The surface covered by the binder was a helical stretch near the target's N-terminus, with hydrophobic side chains and a pair of aspartates, together with part of a loop near the C-terminus. The target was a MepB domain containing protein from Actinomycetes, possibly just one domain of it, and the binder was a 112-residue nanobody. All structures and binding outcomes here were computed, and none was measured.

Target sequence: MPAKPGDPPAPVHDDLLAAKALLYGPLGLTCSQPVPEAESAEYGAHSFTLDGLAVRFRVAKTTPTKVGQFVTVWQRSEAGPIRPFDDGDPVDLFVVSSRDGAHFGQFVFPRDVLRERGIVSKGGVGGKRAFRVYPPWVTTASRQAERTQGWQVDWFLSVPEVGVLDVERARKLYHP

Starting nanobody: EVQLVESGGGLVQAGGSLRLSCVASGINVIDDRMAWYRQPPGNERDWVATIFGDRTAYADSVKGRFTVSRDNAKNTLYLQMNSLEPEDTATYYCWDIEDNIWGQGTLVTVSS

The two are predicted to dock like this:
């Protein structure tokens, strides 16, 4: 049921509010009003723009049996079934928020990077509905996780509790 | 137990000023990243200002008019709001980002 004028707005995930207060606002990025994606609300799913780039936002979750964090990255097709995102979809960035205690930051993945890594489908072929992220503070337990972390951290922006945000890196990540 | 209590809201004429206070207990405001958010009627919460250490940042809509500060001896965060406009009408919240604790909010109404 769509919201009516005067209805209270759907809650925005606190990690997205933290990103606005600690990253997007201080960096001067124009952030449109986030729109919740109800079917993936468990992962804080929102759609918005940053400086005109289309963003799909998710919050990764720690799981009990594996290192790293898990995140879903699917959408509902018009025909009804869920599907991976595709390189033809109108998405520029996949932003995956990650937190563990005082450790906090965002993976800022360009669509083409996730396509090259087999997460976003190419012409409707391949892709995944979910994947695991390994923030830089995670000690990996396997060669496969080590390799995955190795490329993922190239797209990670730390929000330091102490110290200064790396503004040059942040601007490059949000304007690939 | 962490608690944040905002006060200082009220009705003010356009062009006027208000100072909001956020009194903290259970944390020291100097140790945490703190923010002010506001929620205009019928809208989402909008970021206003962030403070941590000596650093501050402001939303474009309030730059030059609002100043965030703190008094460590009173464990209190302030938002000085000058040159108020009707568009500043909102419930204002202080937020401890580290502990993810919000205050109850204080209503600011700016009349023409």
């Amino acid at each position: 049921m769509p919201a009516k004028p005067g209805d209270p707005p759907a809650p925005v995930h606190d990690d997205l509010l933290a990103a606005k207060a600690l990253l997007y606002g201080p960096l001067g990025l124009t952030c449109s009003q986030p729109v919740p994606e109800a079917e993936s609300a468990e992962y804080g799913a929102h759609s918005f723009t940053l400086d005109g780039l289309a963003v799909r936002f998710r919050v990764a979750k720690t799981t009990p049996t594996k290192v790293g964090q898990f995140v879903t990255v699917w959408q509902r097709s018009e025909a009804g079934p869920i599907r991976p995102f595709d390189d033809g979809d109108p998405v520029d960035l996949f932003v995956v928020s990650s937190r563990d205690g005082a450790h906090f930051g965002q993976f800022v993945f360009p669509r083409d990077v996730l396509r090259e890594r087999g997460i976003v489908s190419k012409g409707g072929v391949g892709g995944k509905r979910a994947f695991r992220v390994y923030p830089p503070w995670v000690t990996t337990a396997s060669r496969q996780a080590e390799r995955t972390q190795g490329w993922q951290v190239d797209w990670f922006l730390s929000v330091p509790e102490v110290g200064v945000l790396d503004v040059e890196r942040a601007r490059k990540l949000y304007h690939p | 137990e962490v608690q944040l209590v905002e006060s200082g809201g009220g009705l003010v004429q356009a062009g006027g000023s208000l100072r909001l206070s956020c009194v903290a207990s259970g944390i020291n405001v100097i140790d945490d990243r703190m923010a002010w958010y506001r929620q205009p009627p019928g809208n989402e919460r909008d970021w206003v200002a962030t403070i941590f250490g000596d650093r501050t940042a402001y939303a474009d809509s309030v730059k030059g008019r609002f100043t965030v500060s703190r008094d460590n001896a009173k464990n209190t965060l302030y938002l000085q709001m000058n040159s108020l406009e009707p568009e500043d009408t909102a419930t204002y919240y202080c937020w401890d980002i580290e502990d993810n604790i919000w205050g109850q909010g204080t209503l600011v109404t700016v009349s023409s």

Residues are numbered sequentially along each chain, without an antibody numbering scheme. In the starting model, the nanobody's framework residues Y37, W47 and W102 lay against the target's helical stretch, joined by T50 and A57 from CDR2 and W95, I97 and N100 from CDR3, while R33 and R55 reached the C-terminal loop. Every design changed the nanobody and was compared with the parent sequence, meaning the best one up to that point.

The I97V+D99N+N100R design's affinity was estimated to be higher than that of the starting nanobody. In CDR3, I97 had packed against the target's L22, and the smaller valine reached both L22 and A18. Binder position 99 made no lasting contact before or after. R100 gave up the asparagine's hydrogen bond to target D14 but lay against D14 and target R99, despite sharing the latter's charge, and the binder's W102 gained a hydrogen bond to D14. No single change could be credited, and all three passed into the parent sequence.

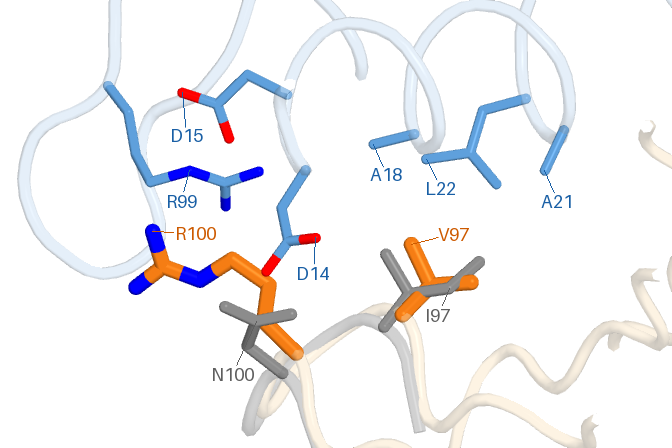
N100R and I97V near target D14, D15, A18, L22 and R99, with old side chains gray, new ones orange and target residues blue. These views use one predicted model apiece and draw its polar contacts as dashes; only those that persist from model to model count as bonds in the text.

With R33M+A57I+R100K, predicted affinity fell sharply. In the parent, R33 of CDR1 rested on target L22 and hydrogen-bonded to the backbone of P160, A57 touched P26, and R100 lay beside D14. The design could not be placed reliably on the target, so its new contacts were unknown and the cause stayed unresolved.

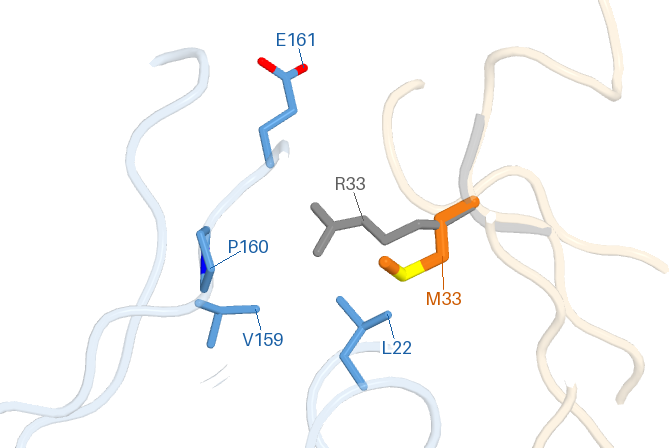
R33M laid onto the parent's pose, near target L22, V159, P160 and E161.

The modelled outcome of R33I+T50Q+F52R for engagement of the target was a large loss. The design removed R33's hydrogen-bonding group, lengthened the threonine that had bonded to the backbone of target A21, and put a charge where F52 had grazed target residues 161 to 163. No dependable pose emerged, and any of the three could have been responsible.

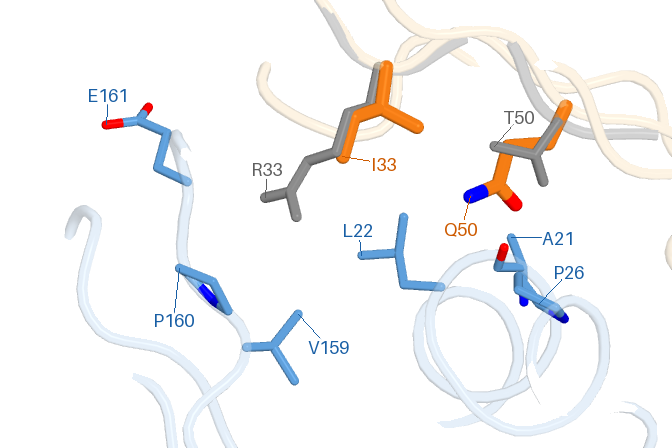
T50Q and R33I laid onto the parent's pose, near target A21, L22, P26 and P160.

R33W was likely a major setback, with no trustworthy binding mode. Tryptophan offered plenty of surface for target L22, but its rigid ring probably could not mimic the long, flexible reach of arginine to the P160 backbone.

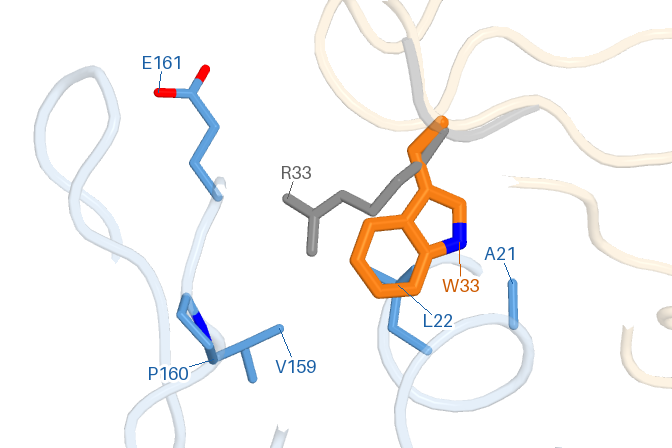
R33W laid onto the parent's pose, near target L22, V159, P160 and E161.

With R33M alone, affinity was estimated to be far below the parent's. Methionine still packed against target L22, but the hydrogen bond to P160 was gone and the binder shifted position. Hydrophobic contact apparently was not enough, and the arginine's polar tip may have anchored the pose.

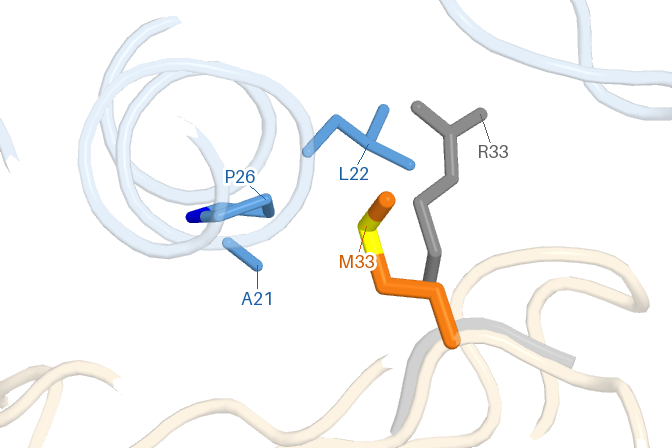
R33M near target A21, L22 and P26, with the parent laid onto the new pose.

In the event of R100T, affinity was expected to decrease. Arginine had packed against the target's D14 and R99, whereas the short threonine only brushed them. Relief from the neighbouring positive charge seemingly did not make up for the lost reach.

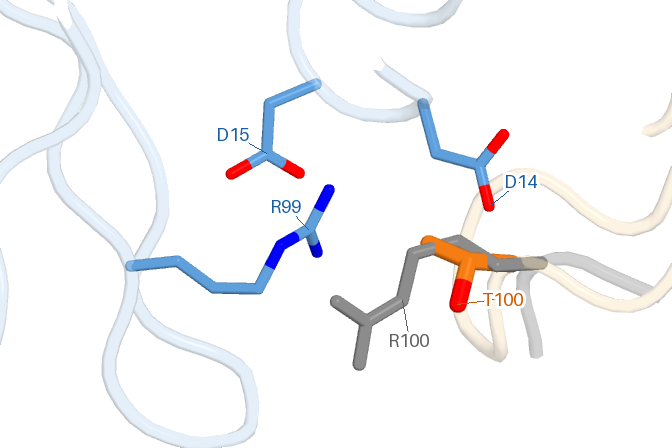
R100T near target D14, D15 and R99.

For W95K+E98R+R100E, the computed outcome was a heavy loss of engagement. W95 had covered the target's D14, L17 and A18, E98 had sat near the like-charged target E161, and R100 had lain against D14. Removing a large ring and reversing two charges in CDR3 left no reliable pose from which to separate the effects.

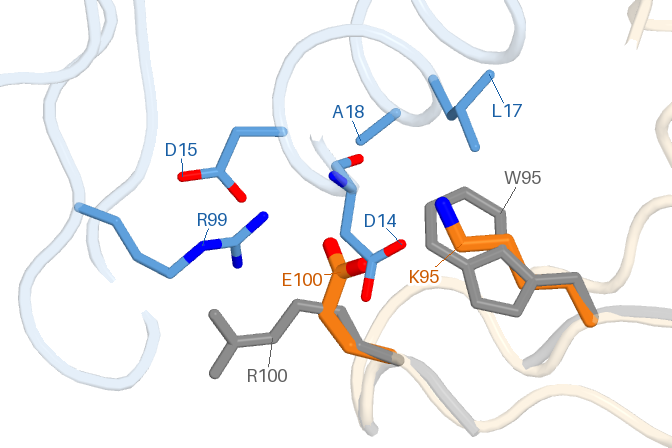
R100E and W95K laid onto the parent's pose, near target D14, D15, L17, A18 and R99.

W95P was predicted to be a severe setback. Proline kept none of the tryptophan's steady contacts with the target helix. Elsewhere, the binder's E44, W47 and V97 lost their packing on target Q33, P26 and L22, respectively. A new salt bridge from binder D46 to target K20, and a contact from V97 to D14, did not compensate. The ring seemed to support the wider interface, though proline may also have distorted the backbone.

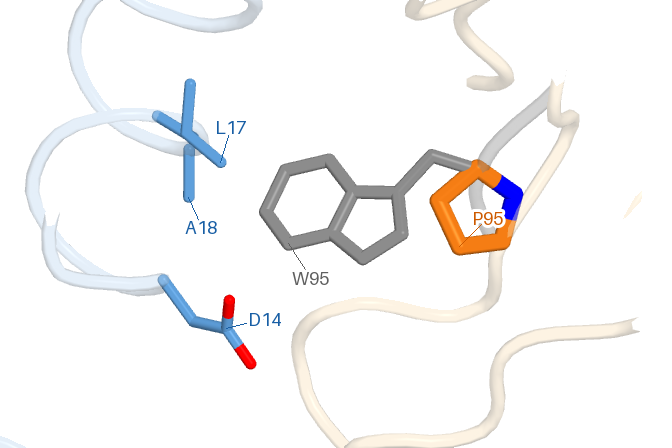
W95P near target D14, L17 and A18.

The A57I design's affinity was estimated to be much lower than the parent's. Isoleucine packed on target P26 just as alanine had, so the contacts did not explain the drop. Its branched shape may have fitted poorly there.

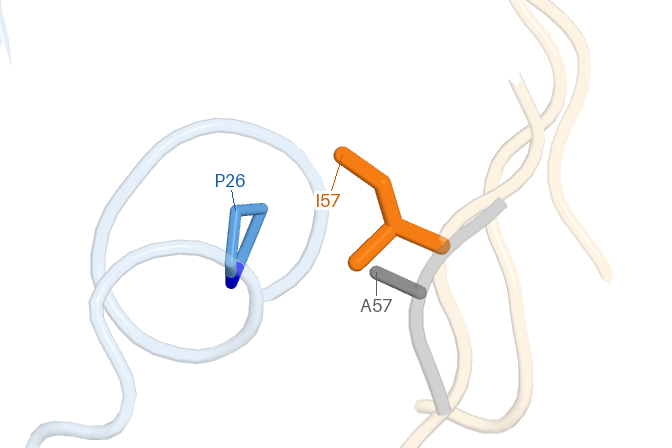
A57I beside target P26.

With E98R, affinity was expected to decrease steeply. On paper, replacing a glutamate close to target E161 with arginine turned repulsion into attraction, yet the model found no convincing pose. The glutamate might have helped shape CDR3, but the contacts gave no answer.

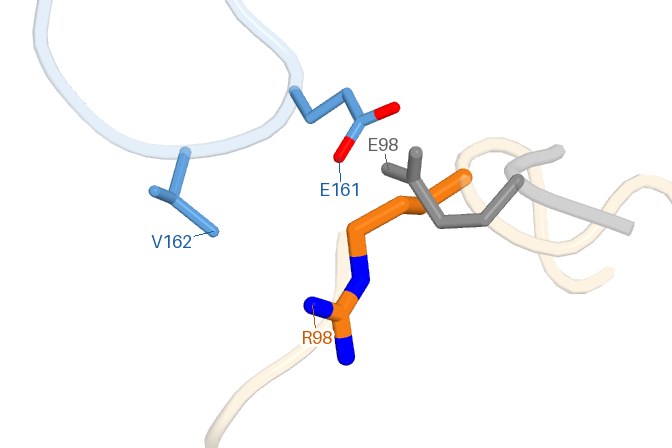
E98R near target E161 and V162.

The predicted outcome of A57Y was an improvement in engagement. The partner was still target P26, now met by an aromatic ring in place of a methyl group. Flat aromatic faces often stack well on proline, which could explain why tyrosine succeeded where isoleucine had not. Y57 joined the parent sequence.

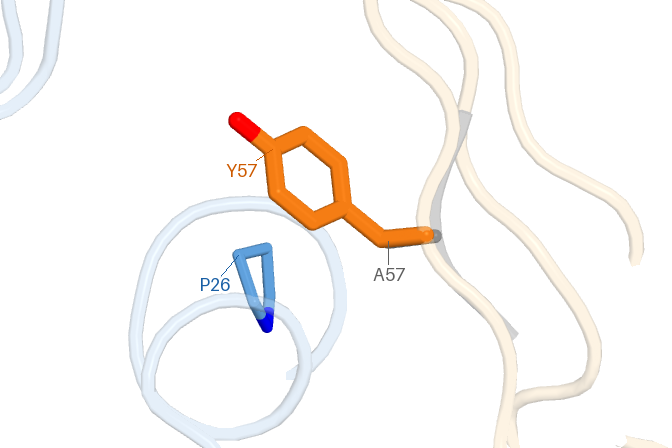
A57Y beside target P26.

W95Y was likely a large setback, and the binder no longer settled into a credible pose. Although aromatic, tyrosine was perhaps too small or wrongly shaped to cover the target's D14, L17 and A18 as the fused rings of tryptophan had.

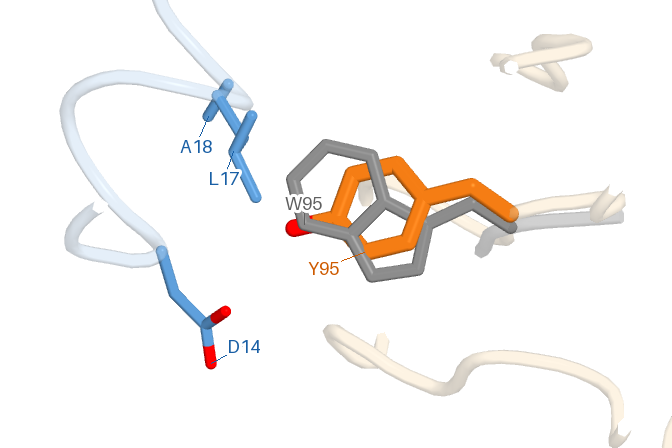
W95Y near target D14, L17 and A18.

Estimated affinity for Y57G was far lower than for the parent. With no side chain, position 57 lost its hold on target P26, and binder V97 also came away from A18. The salt bridge between binder D46 and target K20 reappeared, again without rescuing the design.

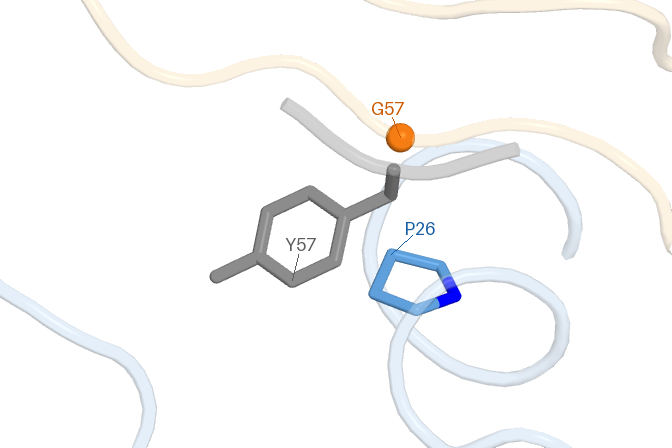
Y57G beside target P26.

In the event of R100E alone, predicted affinity dropped greatly, and the pose became uncertain. Arginine had packed against the like-charged target R99, so glutamate might have seemed the natural partner. However, target D14 and D15 were also nearby, and their negative charges probably mattered more.

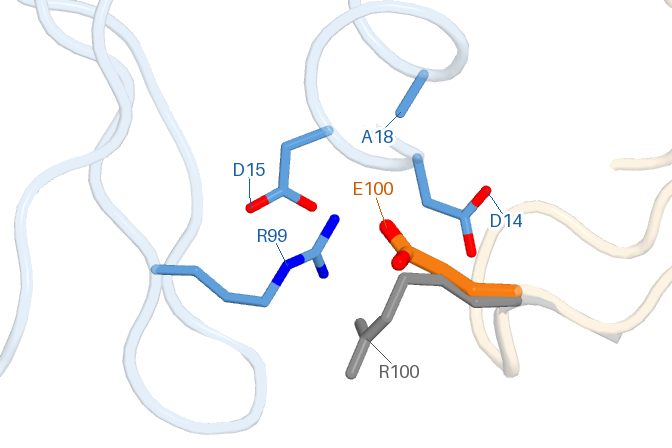
R100E laid onto the parent's pose, near target D14, D15, A18 and R99.

The modelled outcome of Y57W was essentially no change in engagement. Tryptophan packed on target P26 as tyrosine had, suggesting that an aromatic face mattered more than its exact size. The parent kept Y57.

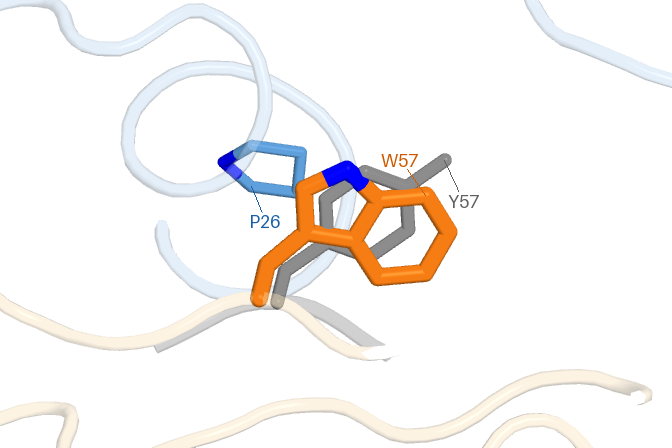
Y57W beside target P26.

Y57L was predicted to be a major setback. The tyrosine's ring on target P26 gave way to a branched aliphatic side chain, and no secure pose was found. Taken with isoleucine, this argued that hydrophobic bulk alone did not suit the position.

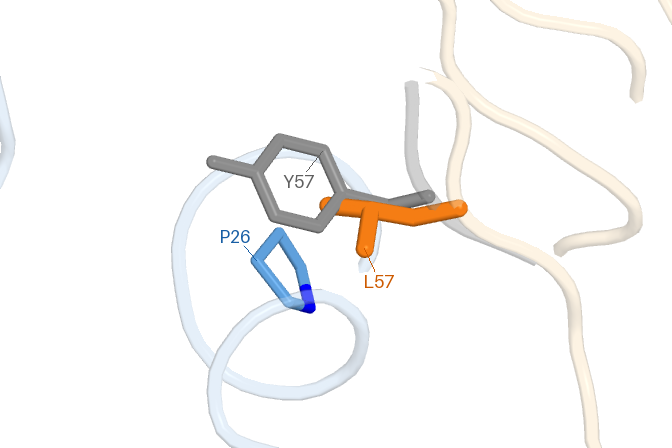
Y57L beside target P26.

The R55N design's affinity was estimated to be higher than the parent's. In the starting model, this CDR2 arginine had hydrogen-bonded to the backbone of target G163, but in the parent it only skimmed V164, as did the asparagine. The contacts therefore did not account for the gain, though shedding a long, underused charged side chain may have helped. N55 was carried forward.

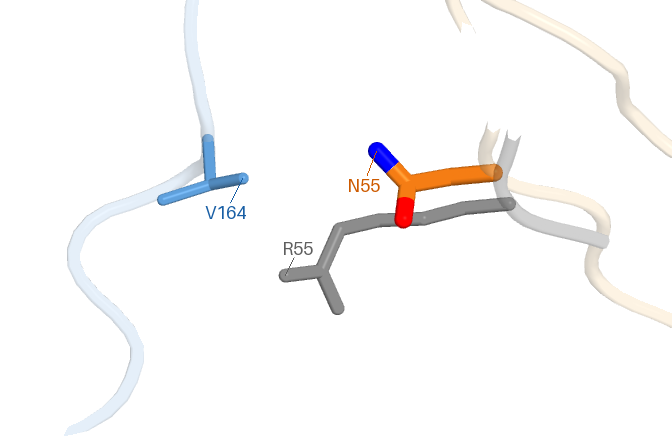
R55N near target V164.

The best design overall was R55N+A57Y+I97V+D99N+N100R, predicted to bind far better than the starting nanobody. In its confidently modelled interface, the binder's R100 formed a salt bridge with target D15, F52 packed on L22, and E44 hydrogen-bonded to Q33.

Final nanobody: EVQLVESGGGLVQAGGSLRLSCVASGINVIDDRMAWYRQPPGNERDWVATIFGDNTYYADSVKGRFTVSRDNAKNTLYLQMNSLEPEDTATYYCWDVENRIWGQGTLVTVSS

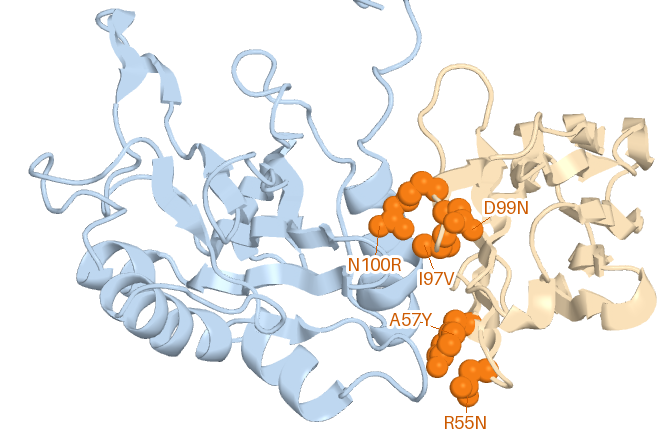
The whole final complex, with the target pale blue, the binder pale orange and the side chains that differ from the start as orange spheres.

For this target, the predictions favored broad cover of the helical stretch, with polar anchors at its edges. They called for tryptophan at binder position 95 over target D14, L17 and A18, and arginine at 33 to span L22 and the P160 backbone. Position 57 did best with tyrosine or tryptophan against P26, and position 100 with a long, positive arginine beside D14 and D15. Asparagine was preferred to arginine at 55, while V97 and N99 were supported only as part of a combined change. The binder's Y37, W47, T50 and W102 also contacted the helical stretch, but none was tested alone.

The predictions argued against hydrophobic replacements for R33, smaller residues at 95, glycine or branched aliphatic side chains at 57, and threonine or glutamate at 100. They also warned against reversing a charge merely to complement one neighbour, since both E98R and R100E looked sensible on that basis and both were computed to bind far worse.